# Mutating an antibody Fv against an HPt domain

Our target is an HPt domain-containing protein from an Alphaproteobacteria bacterium.

Target sequence: MGYDVDVIDLDMLKQVQTLLKERWPELVDGYLESATTYIDNIKNGLVDGDAHVVSSNAHPLKSSSSGIGIVSVGEIAGAIEDGAKGAIENGADMSHLDDLVLLLDDAFQRAVPRLRATVGECASV

Starting Fv, with heavy (HC) and light (LC) chains each numbered sequentially: VH: QVQLQESGPGLVKPSETLSLTCTVSGGSISSSFLSWIRQPPGKGLEWIGYILSDGSANYNPSLKSRVTISVDTSKKQFSLKLSSVTAADTAVYYCARRAVSLDNTRSVIWGQGTMVTVSS VL: QSALTQPASVSGSPGQSITISCTGTSSDIGGSNSISWYQQHPGKAPKFMIYDVSKRASGVSNRFSGSKSGNTASLTISGLQAEDEADYYCSSKGKKREIAFGGGTKLTVL

In silico complex, binder last:
């Protein structure tokens, strides 16, 4: 199973942007703020060994990212959620998720400027 | 291909600070654990610590009071400082990079190692 | 500090299978999925062989396999070859993100 840190579904992103029109900048700002919080909470939950914190933050990150076409972040968040659920259900260790959190950060940092550029296009038109 | 190379003085006086730099070529240091490991002559491997590109670090508790690892992302370098050295710190010092590849595999690449002798 | 215990040496003949053990505690082996194995030939840097208990690193022969039972991790080498003669180290990363190495095992191929 491989992850591509650069994948954005441009067709889906354009569809959501078109649907929201002048409200698109608000959605992007809200997404970036929420995603930053979820990622920080996932990191802290892993350090603390708190699988419920990891799962409860990975799930909304997966859903919100996939919903606007940020495929890379959504897929990696889904894998992190699955690992945390394993720890909740059968005591599985979470230390191997450290590698996935590095990929999650990379994917999110790559997505940020691409999303902000779509707001700049909207604002400058 | 990713390659790692240690550099620094091979001889350090007791009570001084051992300082080494690892240069990473042929790849990114993002999504990586950047580690220092040492091996005294004829002995086993001892983990010193690792650092991430954001500067967060974890250290071997037995060395934590004397060790600092730092990273310079623009130069793709990370460094080791070990203070107050004694003869017990004589070892081959390795740097290593653990990374997750796009196909969800893991790689660990080691430098060749550099011998550091602590002697008057 | 946790110490992972490996036999000082093991030996085998070409074509045979051998197993190297790595014993720790519930905190560093039993409860950890972050267990790796490294091969080191004399005068060389270690080579990454096995990660996450049983997954082979890229380019590593399927003659090398890893497993864990209780507080003991194992590296098994089948179809033993002369070039397998080396030192082998296990390592673990526990919940505190502290990494421990085993003491190393010298494999001799007779």

Every structure here is computed, and every gain or loss in binding is a prediction that no experiment has checked.

## 1. HC N104S

We begin with HC N104S, which is predicted to bind about as tightly as the starting design, our first baseline. This CDR-H3 asparagine hydrogen-bonds to the backbone of target M1 and rests against target Y3. The shorter serine holds neither contact, but HC L102 now packs against Y3 and may compensate. We keep the asparagine.

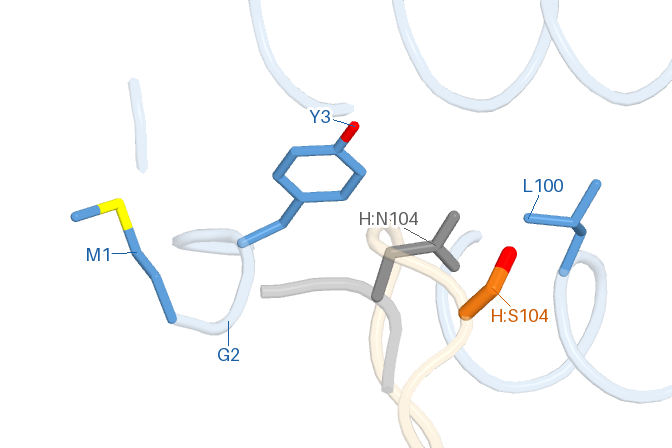
HC N104S near target M1, G2, Y3 and L100, with the old side chain gray, the new one orange and target residues blue. Here and below, any dashes link polar atoms that lie close in one sampled model; the description keeps to bonds found in a majority of the models.

## 2. HC S31I with LC K93S

The calculation strongly disfavors HC S31I/LC K93S. In the baseline, the CDR-H1 serine hydrogen-bonds to target D106, and the CDR-L3 lysine forms a salt bridge with target D98. Isoleucine has no hydroxyl and serine no charge, so both interactions are presumably lost. But the variant cannot be placed reliably on the target, and we cannot divide the blame.

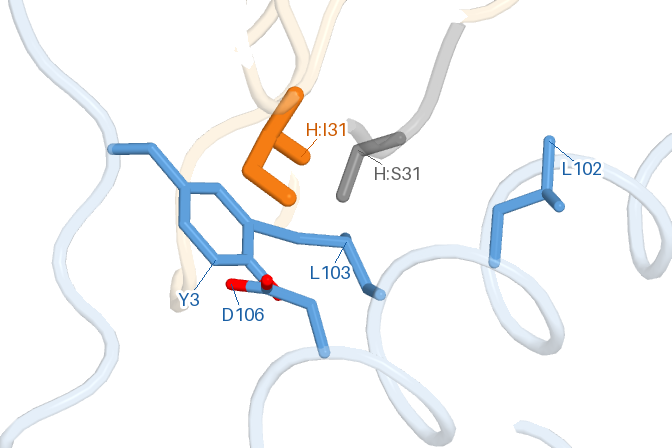
HC S31I with target Y3, L102, L103 and D106.

## 3. HC S32L

HC S32L is predicted to stabilize the complex greatly. Its own contacts don't tell us why: this CDR-H1 serine only grazes target L102, and the leucine has no lasting partner. The effect may be indirect, through CDR-H3, where HC V100 and HC N104 now reach target L100, and HC L102 reaches target S72. Meanwhile, LC R97 loses its hydrogen bond to the backbone of target L46. This becomes our baseline.

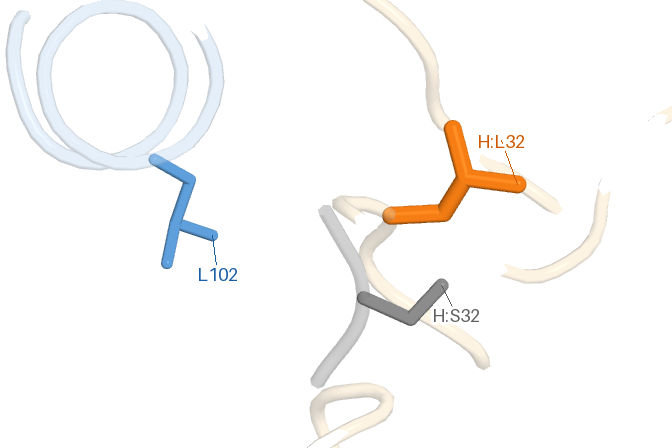
HC S32L beside target L102.

## 4. LC R97M

With LC R97M, the Fv is predicted to bind much more weakly. The CDR-L3 arginine lies against target S95 and pairs with target D98. The pose shifts, and the uncharged methionine settles against target D98, D99 and L102, while HC V100 loses target L103. In this setting, trading a salt bridge for a nonpolar group beside two aspartates looks costly. The baseline stands.

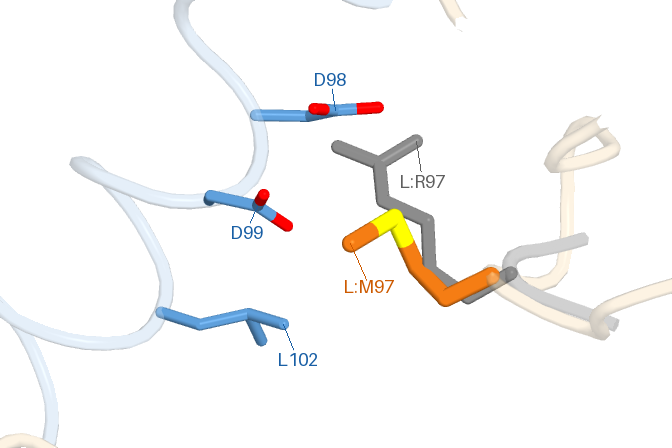
LC R97M with target D98, D99 and L102, the old binder overlaid on the new pose.

## 5. HC L102A

Next comes HC L102A, predicted to destabilize the complex severely. This CDR-H3 leucine packs against target V5, S72 and I76, a largely nonpolar patch. Alanine is probably too short to cover it, although with no trustworthy pose for the variant, that remains an inference. We keep the leucine.

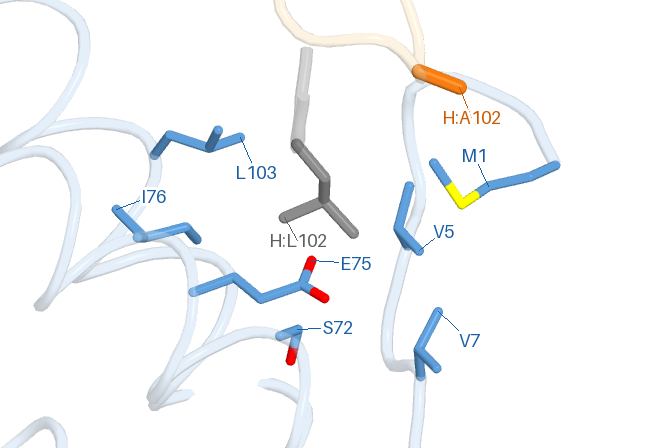
HC L102A overlaid on the earlier design's pose, with target M1, V5, V7, S72, E75, I76 and L103.

## 6. HC S56K/L102A with LC R97M

HC S56K/L102A/LC R97M is heavily disfavored by the calculation. The Fv sits differently on the target. In CDR-H2, where serine had no regular partner, lysine lies along target N44 and V47 and forms a salt bridge with target D48. The LC methionine gives up arginine's bridge to target D98 and meets target L46, V47 and S95. HC A102 holds none of leucine's contacts. Whatever the lysine contributes, it does not rescue this combination, so the baseline stays.

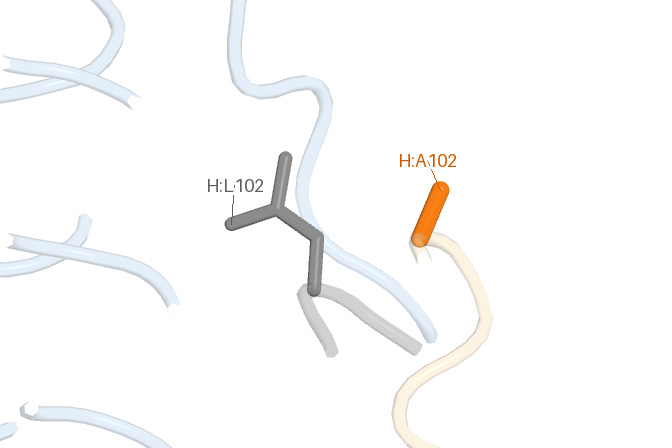
HC L102A, with the old binder overlaid on the new pose and no target residue near enough to draw.

## 7. HC R97H with LC R97Q

For HC R97H/LC R97Q, we again get much weaker predicted binding. These are two different arginines. The HC one, at the base of CDR-H3, makes no consistent target contact, though it could support the loop. The LC one pairs with target D98, which neutral glutamine cannot do through charge. No dependable pose emerges, and neither mutation is kept.

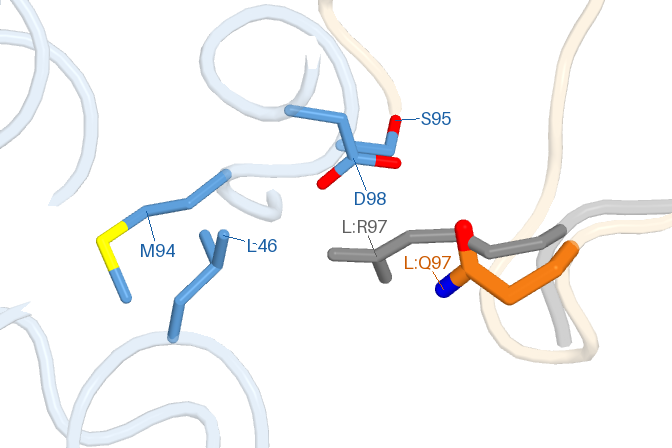
LC R97Q overlaid on the earlier design's pose, with target L46, M94, S95 and D98.

## 8. HC L52E/L102S with LC K93R

HC L52E/L102S/LC K93R is predicted to destabilize the complex. The Fv adopts a different pose. In CDR-H2, a leucine that packed against target L102 becomes a glutamate near target D40, where like charges should repel. HC S102 loses leucine's nonpolar patch. LC R93 leaves lysine's partners, target S95 and D98, for a hydrogen bond to target N44, packing on V47 and a salt bridge with D48. Any of these could matter, and we keep none.

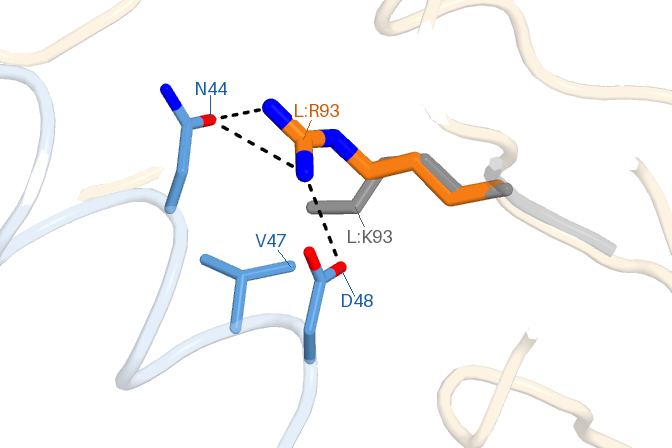
LC K93R with target N44, V47 and D48, the old binder overlaid on the new pose.

## 9. HC R97D/N104D with LC R97T

A large destabilization is predicted for HC R97D/N104D/LC R97T. We reverse a charge at the base of CDR-H3, put a carboxylate where HC N104 packs against target A79 and L100, and remove the LC arginine that pairs with target D98. Making the Fv more negative plausibly suits this acidic surface poorly, but there is no reliable pose to check that against. The baseline is unchanged.

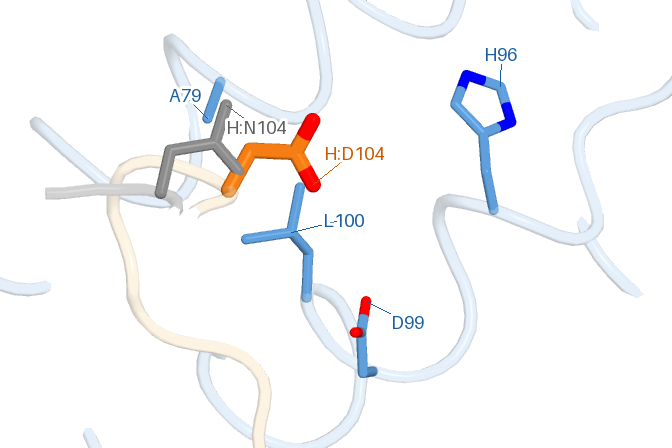
HC N104D overlaid on the earlier design's pose, with target A79, H96, D99 and L100.

## 10. HC L32S/S56K with LC R97M

The calculation favors HC L32S/S56K/LC R97M, which becomes the baseline. HC position 32 returns to serine, just brushing target L102, and the pose shifts. Where HC S56 was unengaged, lysine packs against target K43, forms a salt bridge with target D40 and hydrogen-bonds to target N44. HC L52 moves from target L102 to K43, and HC D54 pairs with that lysine, though it also nears target D40. The LC methionine gives up the bridge to target D98 and packs against target L46 and S95.

Notice that this same methionine was strongly disfavored alone. It may need the nonpolar neighbor and CDR-H2 support that this pose offers, but we cannot credit any single mutation.

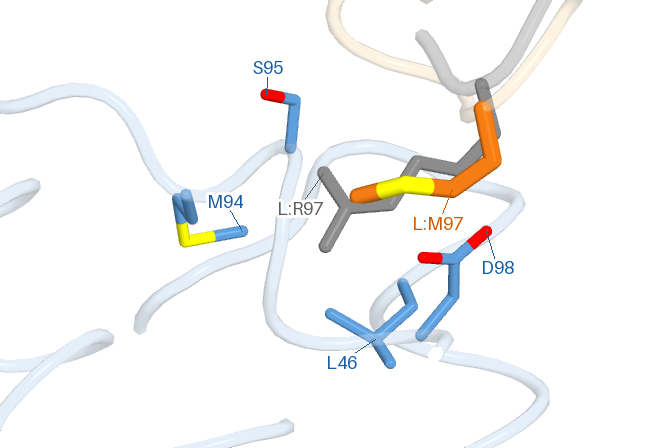
LC R97M with target L46, M94, S95 and D98, the old binder overlaid on the new pose.

## 11. HC S30G/L102H

HC S30G/L102H is predicted to bind more tightly. The CDR-H1 serine only skims target Q109, and glycine has no stable contact. In CDR-H3, leucine by now makes just glancing contact with target Y3 and V5. Histidine packs against target V5 and R110 and hydrogen-bonds to R110. A ring offering both bulk and a polar nitrogen seems to suit this mixed site, though glycine could also help by changing its loop's shape. We carry both forward.

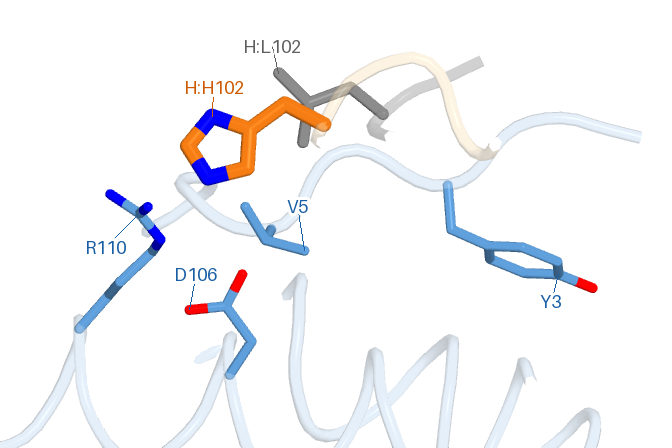
HC L102H with target Y3, V5, D106 and R110.

## 12. HC S31R

With HC S31R, predicted binding is essentially unchanged. The serine hydrogen-bonds to target D105 and the backbone of D106. You might expect arginine to pair with these aspartates, yet it only packs against them. HC H102 loses its contacts, while HC N104 gains target L103. So the serine's hydrogen bonds appear dispensable here, but we have no gain and keep the baseline.

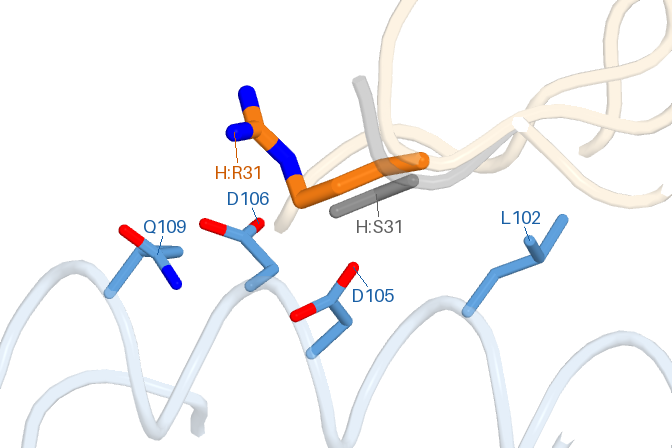
HC S31R with target L102, D105, D106 and Q109.

## 13. LC S32A

The calculation is indifferent to LC S32A. This CDR-L1 serine lightly touches target D93 and S95, and alanine still grazes D93. The hydroxyl apparently does little at this edge of the interface. The serine stays.

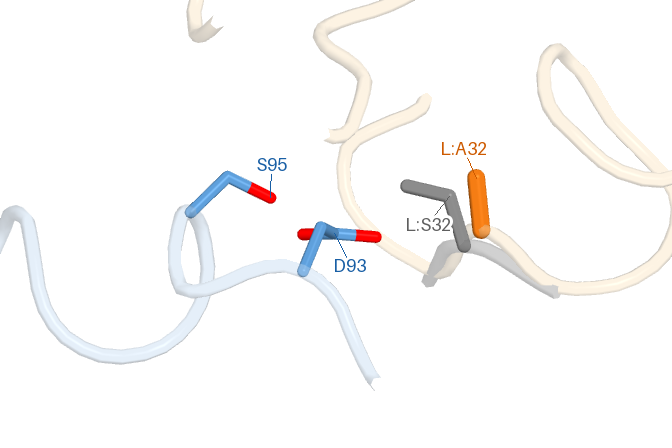
LC S32A beside target D93 and S95.

## 14. HC R98Y with LC K95E

HC R98Y/LC K95E is predicted to bind more weakly. The CDR-H3 arginine forms salt bridges with target D98 and D99. Tyrosine hydrogen-bonds to D99 and packs against target L102, but brings no charge. The CDR-L3 lysine hydrogen-bonds to the backbone of target G91 and lies against target D93, whereas glutamate makes no lasting contact. Both mutations remove positive charge beside aspartates, a likely reason for the loss. We keep neither.

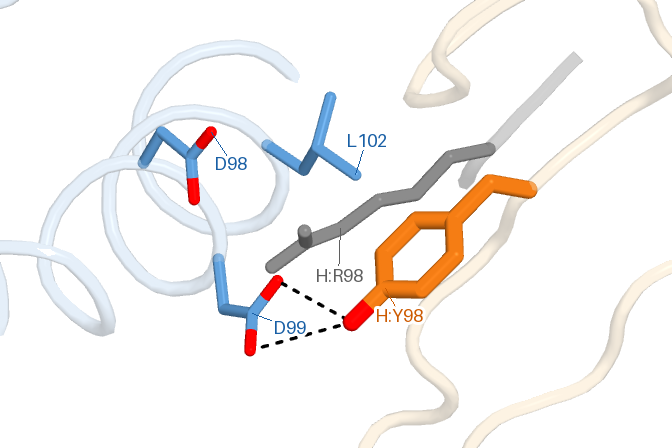
HC R98Y with target D98, D99 and L102.

## 15. HC R106K

HC R106K is predicted to destabilize the complex sharply. In CDR-H3, lysine preserves arginine's salt bridge with target D99, so the local contacts don't explain it. The losses are elsewhere: packing of HC H102 on target R110, packing of LC M97 on target M94, and a backbone hydrogen bond from LC K93 to target S95. Perhaps arginine's broad guanidinium group helps position the loops. We retain it.

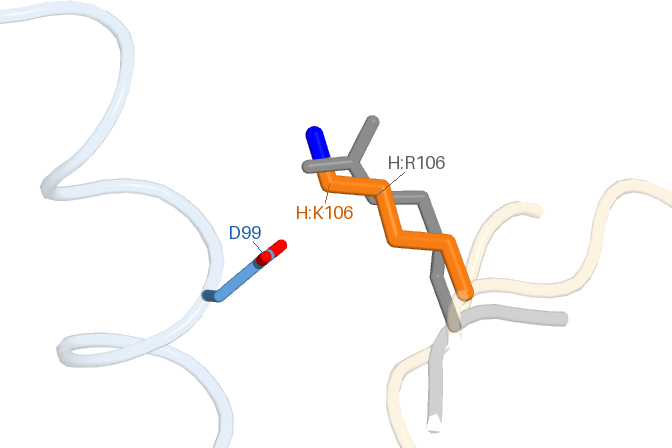
HC R106K beside target D99.

## 16. HC K56S/H102L

HC K56S/H102L, which restores two starting residues, is disfavored by the calculation. In the baseline, the lysine lies along target N44 and V47 and pairs with target D48, while serine scarcely reaches target K43. Leucine keeps target V5 but loses histidine's hold on R110, and HC S31 lets go of target D105. This supports the lysine and histidine as a pair, without separating them, and both stay.

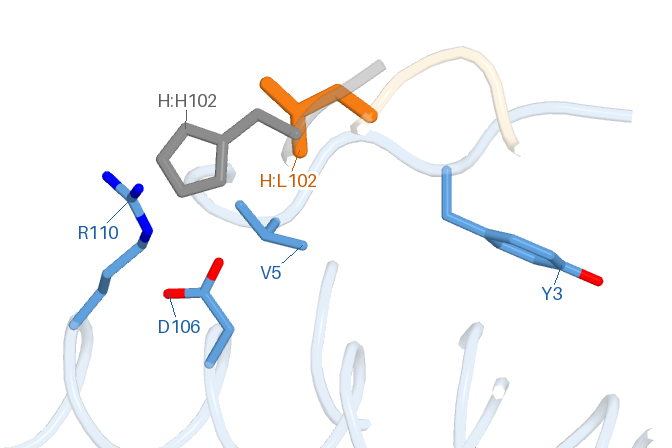
HC H102L with target Y3, V5, D106 and R110.

## What this target wants

Our best design is variant 11, carrying HC S30G/S56K/L102H and LC R97M, and it is predicted to bind much more tightly than the start.

Final sequence: VH: QVQLQESGPGLVKPSETLSLTCTVSGGSIGSSFLSWIRQPPGKGLEWIGYILSDGKANYNPSLKSRVTISVDTSKKQFSLKLSSVTAADTAVYYCARRAVSHDNTRSVIWGQGTMVTVSS VL: QSALTQPASVSGSPGQSITISCTGTSSDIGGSNSISWYQQHPGKAPKFMIYDVSKRASGVSNRFSGSKSGNTASLTISGLQAEDEADYYCSSKGKKMEIAFGGGTKLTVL

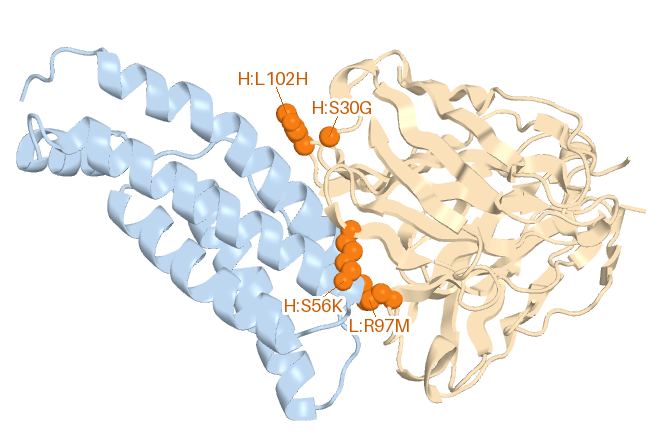
The whole final complex, with the target pale blue, the binder pale orange and side chains that differ from the start as orange spheres.

So what do the predictions favor? First, positive charge facing the target's helical aspartates: HC R98 and LC K93 at D98, HC R98 and HC R106 at D99, and HC K56 at D48. At HC position 106, they want arginine over lysine.

Second, they favor hydrophobic cover beside those charges. HC F33 and HC V100 meet target L102, HC Y50 and HC L52 meet target V47, and LC M97 lies against target L46, V47 and M94. That methionine is favored only alongside other mutations. Third, HC position 102 calls for a sizable side chain, with histidine reaching both target V5 and R110 in the best design.

There is more freedom at HC positions 31 and 104 and LC position 32, each of which tolerates a substitution. The predictions advise against shrinking HC position 102 and, on the evidence of combined mutations, against adding acidic residues that face this already acidic surface.